Fitting an antibody to a helical site on a phage-related protein

A helical surface that mixes charged, polar and hydrophobic side chains poses a chemical problem: a binder must cover the oily parts while finding partners for the polar groups it takes out of water. Here that surface belonged to a phage-related protein from Xanthomonadales, and the binder was an antibody Fv. All structures and binding outcomes below came from computational prediction, and none was measured.

Target sequence: MTRESGLNDVHIDHIFAIELALEGLLPLLIDASPKRNEAIALLQTWAELETSKYEEIQLGELANTVLKRVHSMR

Starting design: VH: QVQLQQPGAELVKPGASVKLSCKASGYTFTSSSMHWVKQRPGRGLEWIGRINLLADRIAYNEKFKSKATLTVDKPSSTAYMALSSLTSADSAVYYCARTSLEDEYQEFYWGQGTTLTVSS VL: QAVVTQESALTTSPGETVTLTCRSSTGAIKDTQPINWVQEKPDHLFTGLIGGFGNRIPGVPARFSGSLIGDKAALTITGGQTEDEAIYFCALKINGLRVFGGGTKLTVL

Predicted complex (target, then binder):
Amino acid sequence: MTRESGLNDVHIDHIFAIELALEGLLPLLIDASPKRNEAIALLQTWAELETSKYEEIQLGELANTVLKRVHSMR
Amino acid sequence: QVQLQQPGAELVKPGASVKLSCKASGYTFTSSSMHWVKQRPGRGLEWIGRINLLADRIAYNEKFKSKATLTVDKPSSTAYMALSSLTSADSAVYYCARTSLEDEYQEFYWGQGTTLTVSS
Amino acid sequence: QAVVTQESALTTSPGETVTLTCRSSTGAIKDTQPINWVQEKPDHLFTGLIGGFGNRIPGVPARFSGSLIGDKAALTITGGQTEDEAIYFCALKINGLRVFGGGTKLTVL
């Protein structure tokens, strides 16, 4: 494994911050949207991705987190 | 109200194939996923697979990939499961079950099941 | 391959509170992971009870609740009734696939 310490940590922190922002903002925006059901349908499709690819597993996990938070707002 | 209509019973011979049906009503068929589940006494429930009708994607439990084939007829709102090369191990009750893709709830609504008997 | 484990049998009495559990072989169940609960009554009558995020399915009595307790999913029946005698299954969603537990036979004496 070849990596540069510090630079990898900054990129990981940026990605984590983006993920936290999406998990916090998307439920609020989706719940208020006239396109709510369409957004939910997309999230449900991502949550049903059957995959071994890391990025698709992460997309499915993000989708489930957002779906749960949309549910919790009701 | 969600309704999933399945034939009550099917009797077939070993080595044959069968196509089990599940007719849906009371919801938007194409904005949902249809699941199939096997139940044998003492063996609990086994998830066979699912068709996501919005994405037209099919997922199978690896155990059933060579046994089951899932299809749909969208105009008639009917899902099908074909089982091939039947043996006595395929004798079971088979359920269809629906989850909505239009809401966040991920709720299962169940058919009444088809009892499949594989017998000479 | 993930295995979902439930108590094989539990006994309760009318009016008592009982908790059924559901454990994953893949580790602790996350609070963002969908967990479904299903009731089977005699003659293979399956009824959904709890949706993926603890929501009661319409028509399900308020005495049924789904939660996460420690590393396990839990179905709690508060003030159980004689008609609650049934087999209860949980199902987990793991990487887009569904895995059912072996079921818990609840006896209400």

Residues are numbered sequentially along each chain, without an antibody numbering scheme.

The first step changed heavy alanine 55 to asparagine in CDR-H2, where the alanine only grazed target Thr45. Predicted binding was about the same. The asparagine also just brushed Thr45, apparently finding no use for its amide, and the starting sequence remained the working design.

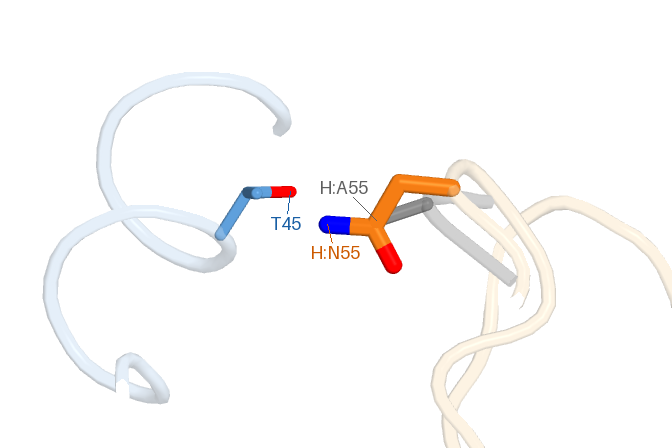
Heavy alanine 55 to asparagine beside target Thr45, with the old side chain gray, the new one orange and the target blue. These views use one predicted model apiece and draw its polar contacts as dashes; the text follows the consensus of the predictions, so the two can differ.

The next step paired heavy tyrosine 105 to aspartate with light isoleucine 35 to leucine. The tyrosine, in CDR-H3, had rested against target His71, while the CDR-L1 isoleucine had no lasting target contact. This variant was predicted to bind more tightly and became the working design. Heavy Asp105 only skimmed target Gln44 and His71, and light Leu35 made no steady contact, so the contacts explained neither the gain nor which replacement supplied it.

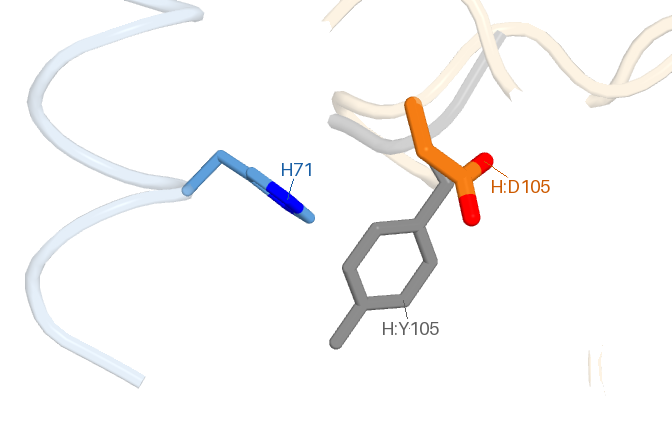
Heavy tyrosine 105 to aspartate, with target His71.

Heavy arginine 50 to lysine was then combined with heavy leucine 101 to asparagine. The CDR-H2 arginine had held target Glu48 through packing, a salt bridge and a hydrogen bond to its backbone. The CDR-H3 leucine had lain against target Ala41 and Gln44, sharing a backbone hydrogen bond with Ala41. The pair was predicted to bind far more weakly and was dropped. No reliable bound arrangement emerged, and either replacement could have been responsible.

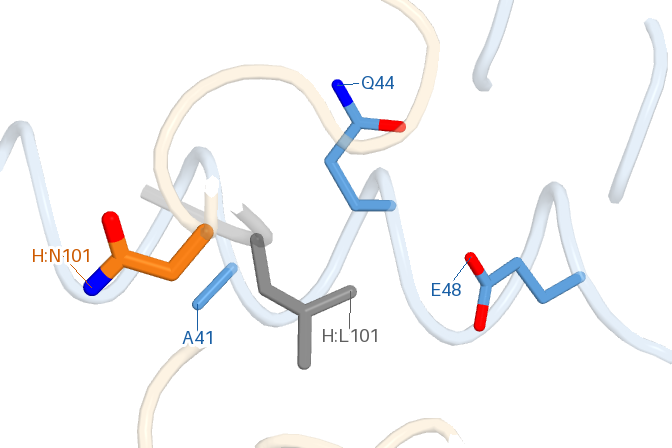
Heavy leucine 101 to asparagine, overlaid on the earlier pose, with target Ala41, Gln44 and Glu48.

Changing heavy leucine 101 to alanine altered only the side chain lying on target Ala41 and Gln44. This design was predicted to bind far more weakly and could not be placed with confidence. Alanine can make the same backbone hydrogen bond, so leucine's bulk probably helped seat the loop on the helix. The leucine stayed.

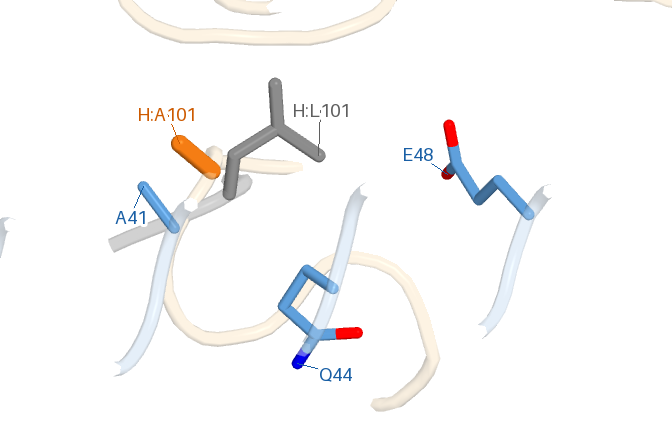
Heavy leucine 101 to alanine, overlaid on the earlier pose, with target Ala41, Gln44 and Glu48.

Another step joined heavy arginine 50 to serine with light glycine 96 to leucine. The arginine had gripped target Glu48, and the CDR-L3 glycine had lightly touched target Ala47, Glu48 and Leu49. Predicted to bind far more weakly, the variant was discarded. It gave no trustworthy pose, leaving lost charge and added bulk as possible causes.

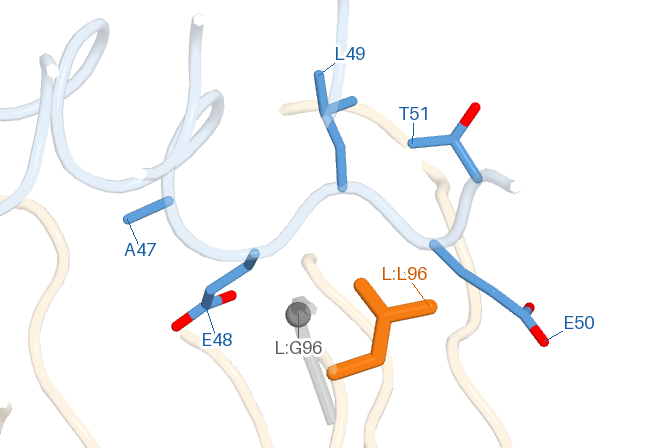
Light glycine 96 to leucine, with target Ala47 through Thr51.

Heavy arginine 50 to lysine was next tried alone, keeping a positive charge against target Glu48. The antibody was predicted to bind more weakly, so arginine was retained. Lysine preserved the salt bridge and the bond to the Glu48 backbone, and even paired with target Glu50. However, its packing moved from Glu48 to Glu50, and heavy Leu101 lost its backbone bond to target Ala41. Arginine's broad, flat end probably supplied a fit that charge alone could not.

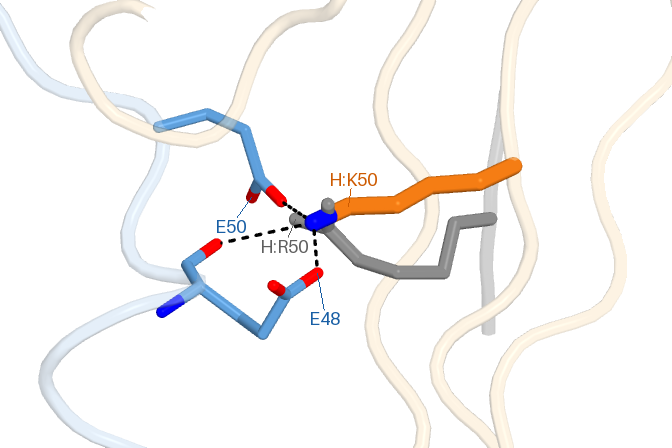
Heavy arginine 50 to lysine, with target Glu48 and Glu50.

In CDR-H3 came heavy glutamate 104 to leucine. The glutamate had formed a salt bridge with target Arg36, leaned on His71 and bonded through its backbone to Gln44. The replacement was predicted to bind more tightly and was carried forward. Leucine settled against target Ile40, Leu67, Val70 and His71, and heavy Asn52 gained packing with target Thr45. Covering this largely hydrophobic patch seemingly outweighed the lost polar contacts, which included those of heavy Gln106 with target Gln44 and light Asp31 with target Lys68.

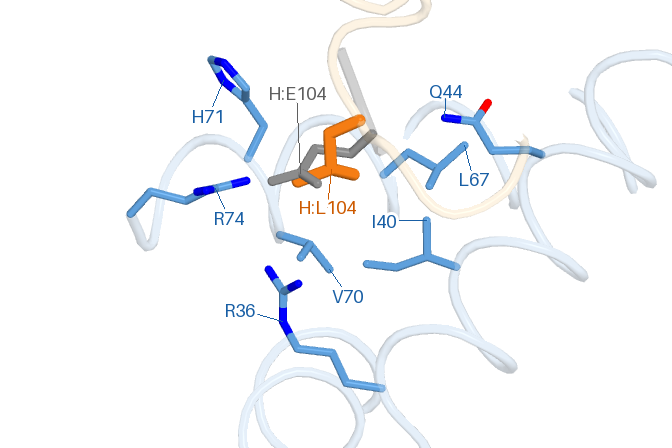
Heavy glutamate 104 to leucine, with target Arg36, Ile40, Leu67, Val70 and His71.

Nearby, heavy glutamate 102 to tyrosine replaced a side chain resting on target Asn37. Predicted affinity hardly moved, and the glutamate was kept. The tyrosine reached both Asn37 and Ala41, and polar contacts formed elsewhere with target His71 and Lys68. These gains may have been offset as heavy Leu101 lost its backbone bond and heavy Asn52 its packing.

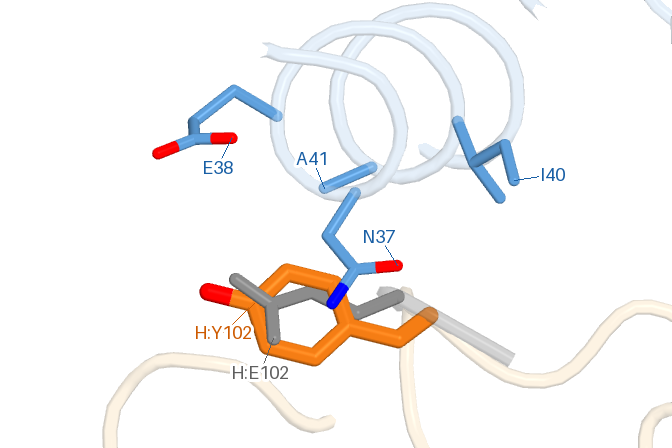
Heavy glutamate 102 to tyrosine, with target Asn37, Glu38, Ile40 and Ala41.

Heavy arginine 50 to asparagine and light glycine 96 to valine followed together, changing the salt bridge partner of target Glu48 and a residue skirting target Ala47 through Glu50. The result was predicted to bind more weakly and was set aside. Asparagine hydrogen bonded to Glu48 and valine pressed against Glu48 and Leu49, but light Leu97 left target Glu50. New polar contacts from heavy Lys65 and Gln106 apparently could not make up for the losses.

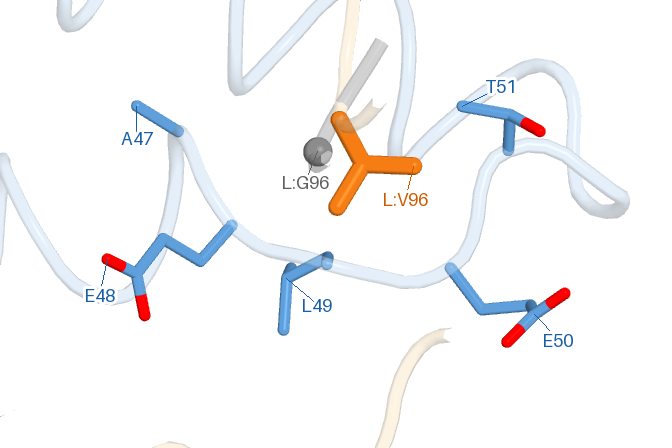
Light glycine 96 to valine, with target Ala47 through Thr51.

Heavy aspartate 103 to tryptophan changed a CDR-H3 residue whose backbone bonded to target Gln44. With tryptophan, the design was predicted to bind far more weakly, and no dependable complex was obtained. The large ring may have crowded the site or reshaped the loop. Aspartate remained.

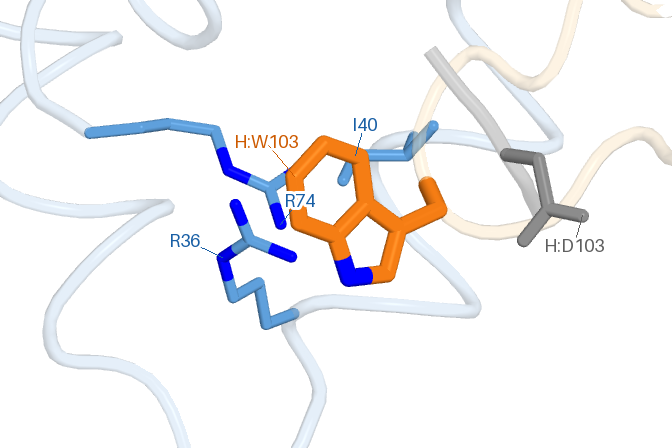
Heavy aspartate 103 to tryptophan, overlaid on the earlier pose, with target Arg36, Ile40 and Arg74.

The same loop then received heavy serine 100 to aspartate and heavy leucine 104 to threonine. The serine had no persistent target contact, whereas the leucine covered target Ile40, Leu67, Val70 and His71. This combination was predicted to bind more tightly, and both replacements entered the working design. Threonine gave up Leu67 but kept the other contacts and hydrogen bonded to His71, while heavy Asn52 lost its packing on target Thr45. A methyl and a hydroxyl plausibly suited an oily patch edged by histidine, although heavy Asp100, without steady target contact, may have helped indirectly.

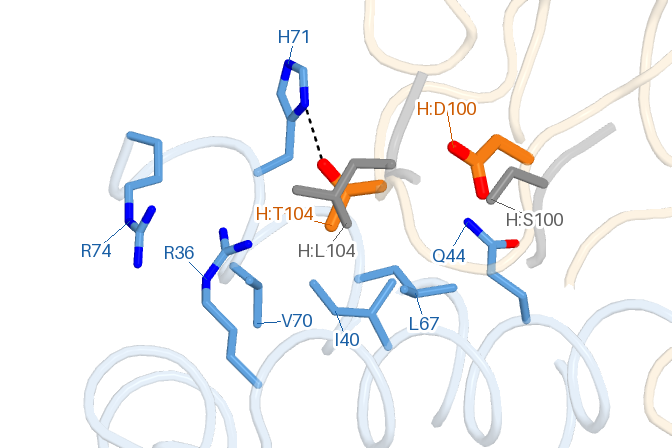
Heavy leucine 104 to threonine and serine 100 to aspartate, with target Ile40, Leu67, Val70 and His71.

Light threonine 32 to tyrosine was tried with light glycine 96 to leucine. The CDR-L1 threonine had sat against target Thr65, and the glycine at the fringe of target Ala47, Glu48 and Leu49. The variant was predicted to bind more weakly and was not kept. Tyrosine still met Thr65, and leucine reached target Ala47, Leu49, Thr51 and Gly60, but light Leu97 again lost target Glu50. Glycine's small size or flexibility may have mattered, though it was never replaced alone.

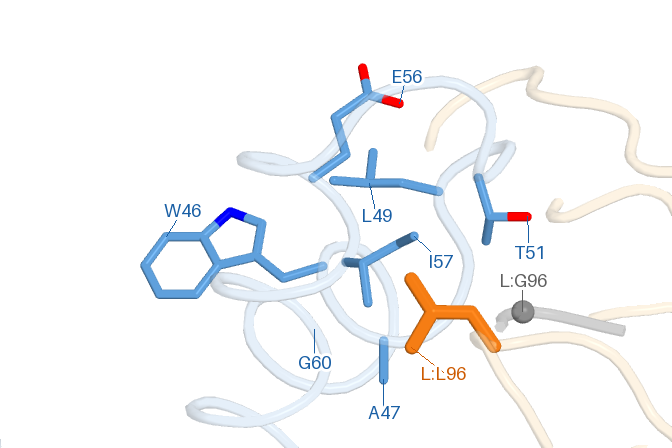
Light glycine 96 to leucine, with target Ala47, Leu49, Thr51 and Gly60.

In CDR-L3, light lysine 93 to arginine lengthened a side chain that made only glancing contact with target Gln44, Ala47, Glu48 and Asn64. The arginine version was predicted to bind more tightly and became the working design. It hydrogen bonded to Gln44 and Asn64 and formed a salt bridge with Glu48, while light Thr32 took over from light Pro34 against Asn64. Greater reach and additional hydrogen bond donors probably let one residue engage both helices.

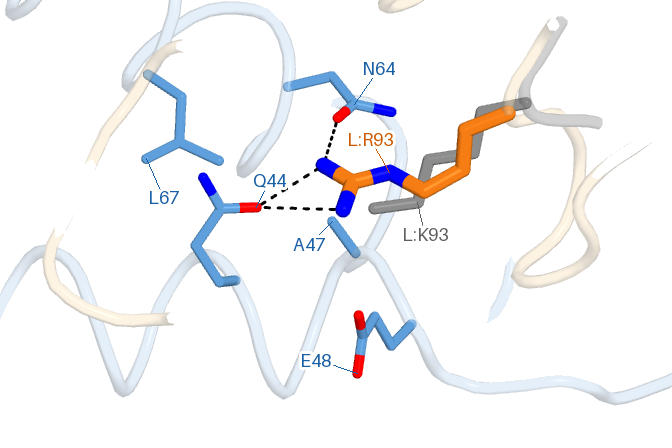
Light lysine 93 to arginine, with target Gln44, Ala47, Glu48 and Asn64.

Light phenylalanine 53 to tyrosine added a hydroxyl to the CDR-L2 ring lying across target Leu67, Lys68 and His71. The two versions were predicted to bind about equally well, so phenylalanine stayed. Tyrosine kept Lys68 and His71 but lost Leu67. Heavy Thr104 gained a backbone bond to target Gln44 as light Arg93 lost its salt bridge, perhaps an even trade.

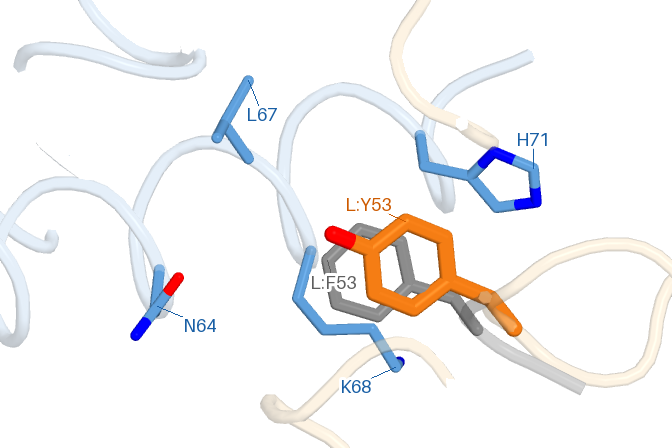
Light phenylalanine 53 to tyrosine, with target Asn64, Leu67, Lys68 and His71.

Heavy serine 33 to arginine was combined with heavy aspartate 103 to tyrosine. The CDR-H1 serine had hydrogen bonded to target Glu48, and the aspartate's backbone to target Gln44. This design was predicted to bind far more weakly and was rejected. Its placement was too uncertain to interpret, although crowding at either position was plausible.

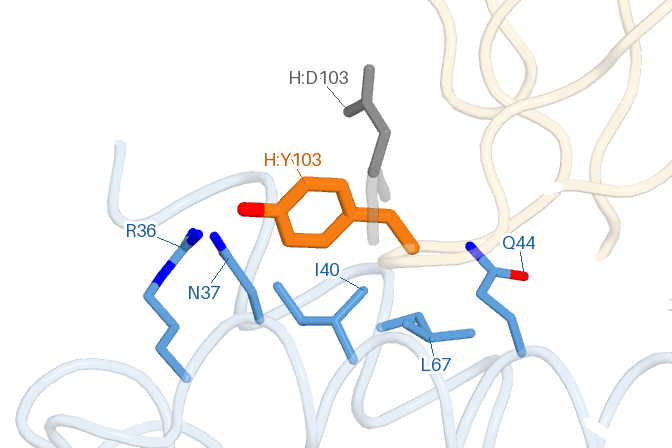
Heavy aspartate 103 to tyrosine, overlaid on the earlier pose, with target Arg36, Asn37, Ile40 and Gln44.

The best design carried heavy Asp100, Thr104 and Asp105 with light Leu35 and Arg93. It was predicted to bind far more tightly than the start, with a confidently modelled interface.

Final design: VH: QVQLQQPGAELVKPGASVKLSCKASGYTFTSSSMHWVKQRPGRGLEWIGRINLLADRIAYNEKFKSKATLTVDKPSSTAYMALSSLTSADSAVYYCARTDLEDTDQEFYWGQGTTLTVSS VL: QAVVTQESALTTSPGETVTLTCRSSTGAIKDTQPLNWVQEKPDHLFTGLIGGFGNRIPGVPARFSGSLIGDKAALTITGGQTEDEAIYFCALRINGLRVFGGGTKLTVL

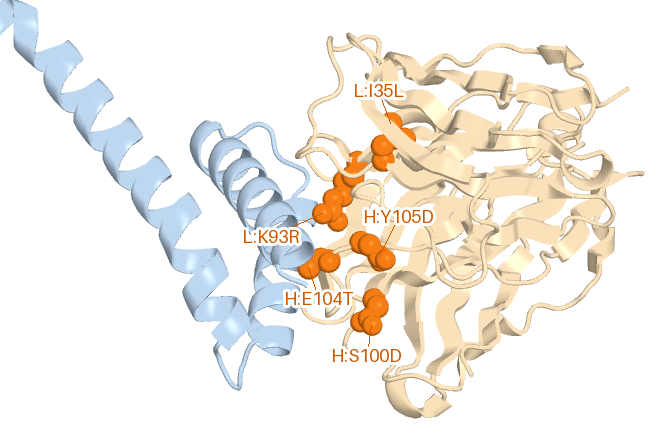
The whole final complex, with the target pale blue, the binder pale orange and side chains that differ from the start as orange spheres.

Overall, the predictions favored surrounding target Glu48 with arginines at heavy 50 and light 93, supported by the small polar heavy Ser33 and Asn52. They favored leucine at heavy 101 against target Ala41 and Gln44, and an uncharged side chain at heavy 104 covering target Ile40, Val70 and His71, with threonine faring best in the company of heavy Asp100. At light 53, either phenylalanine or tyrosine served over target Lys68 and His71. The predictions argued against replacing heavy Arg50, shrinking heavy Leu101 or putting an aromatic ring at heavy 103 and, less certainly because those replacements came only in pairs, against enlarging light Gly96 or heavy Ser33.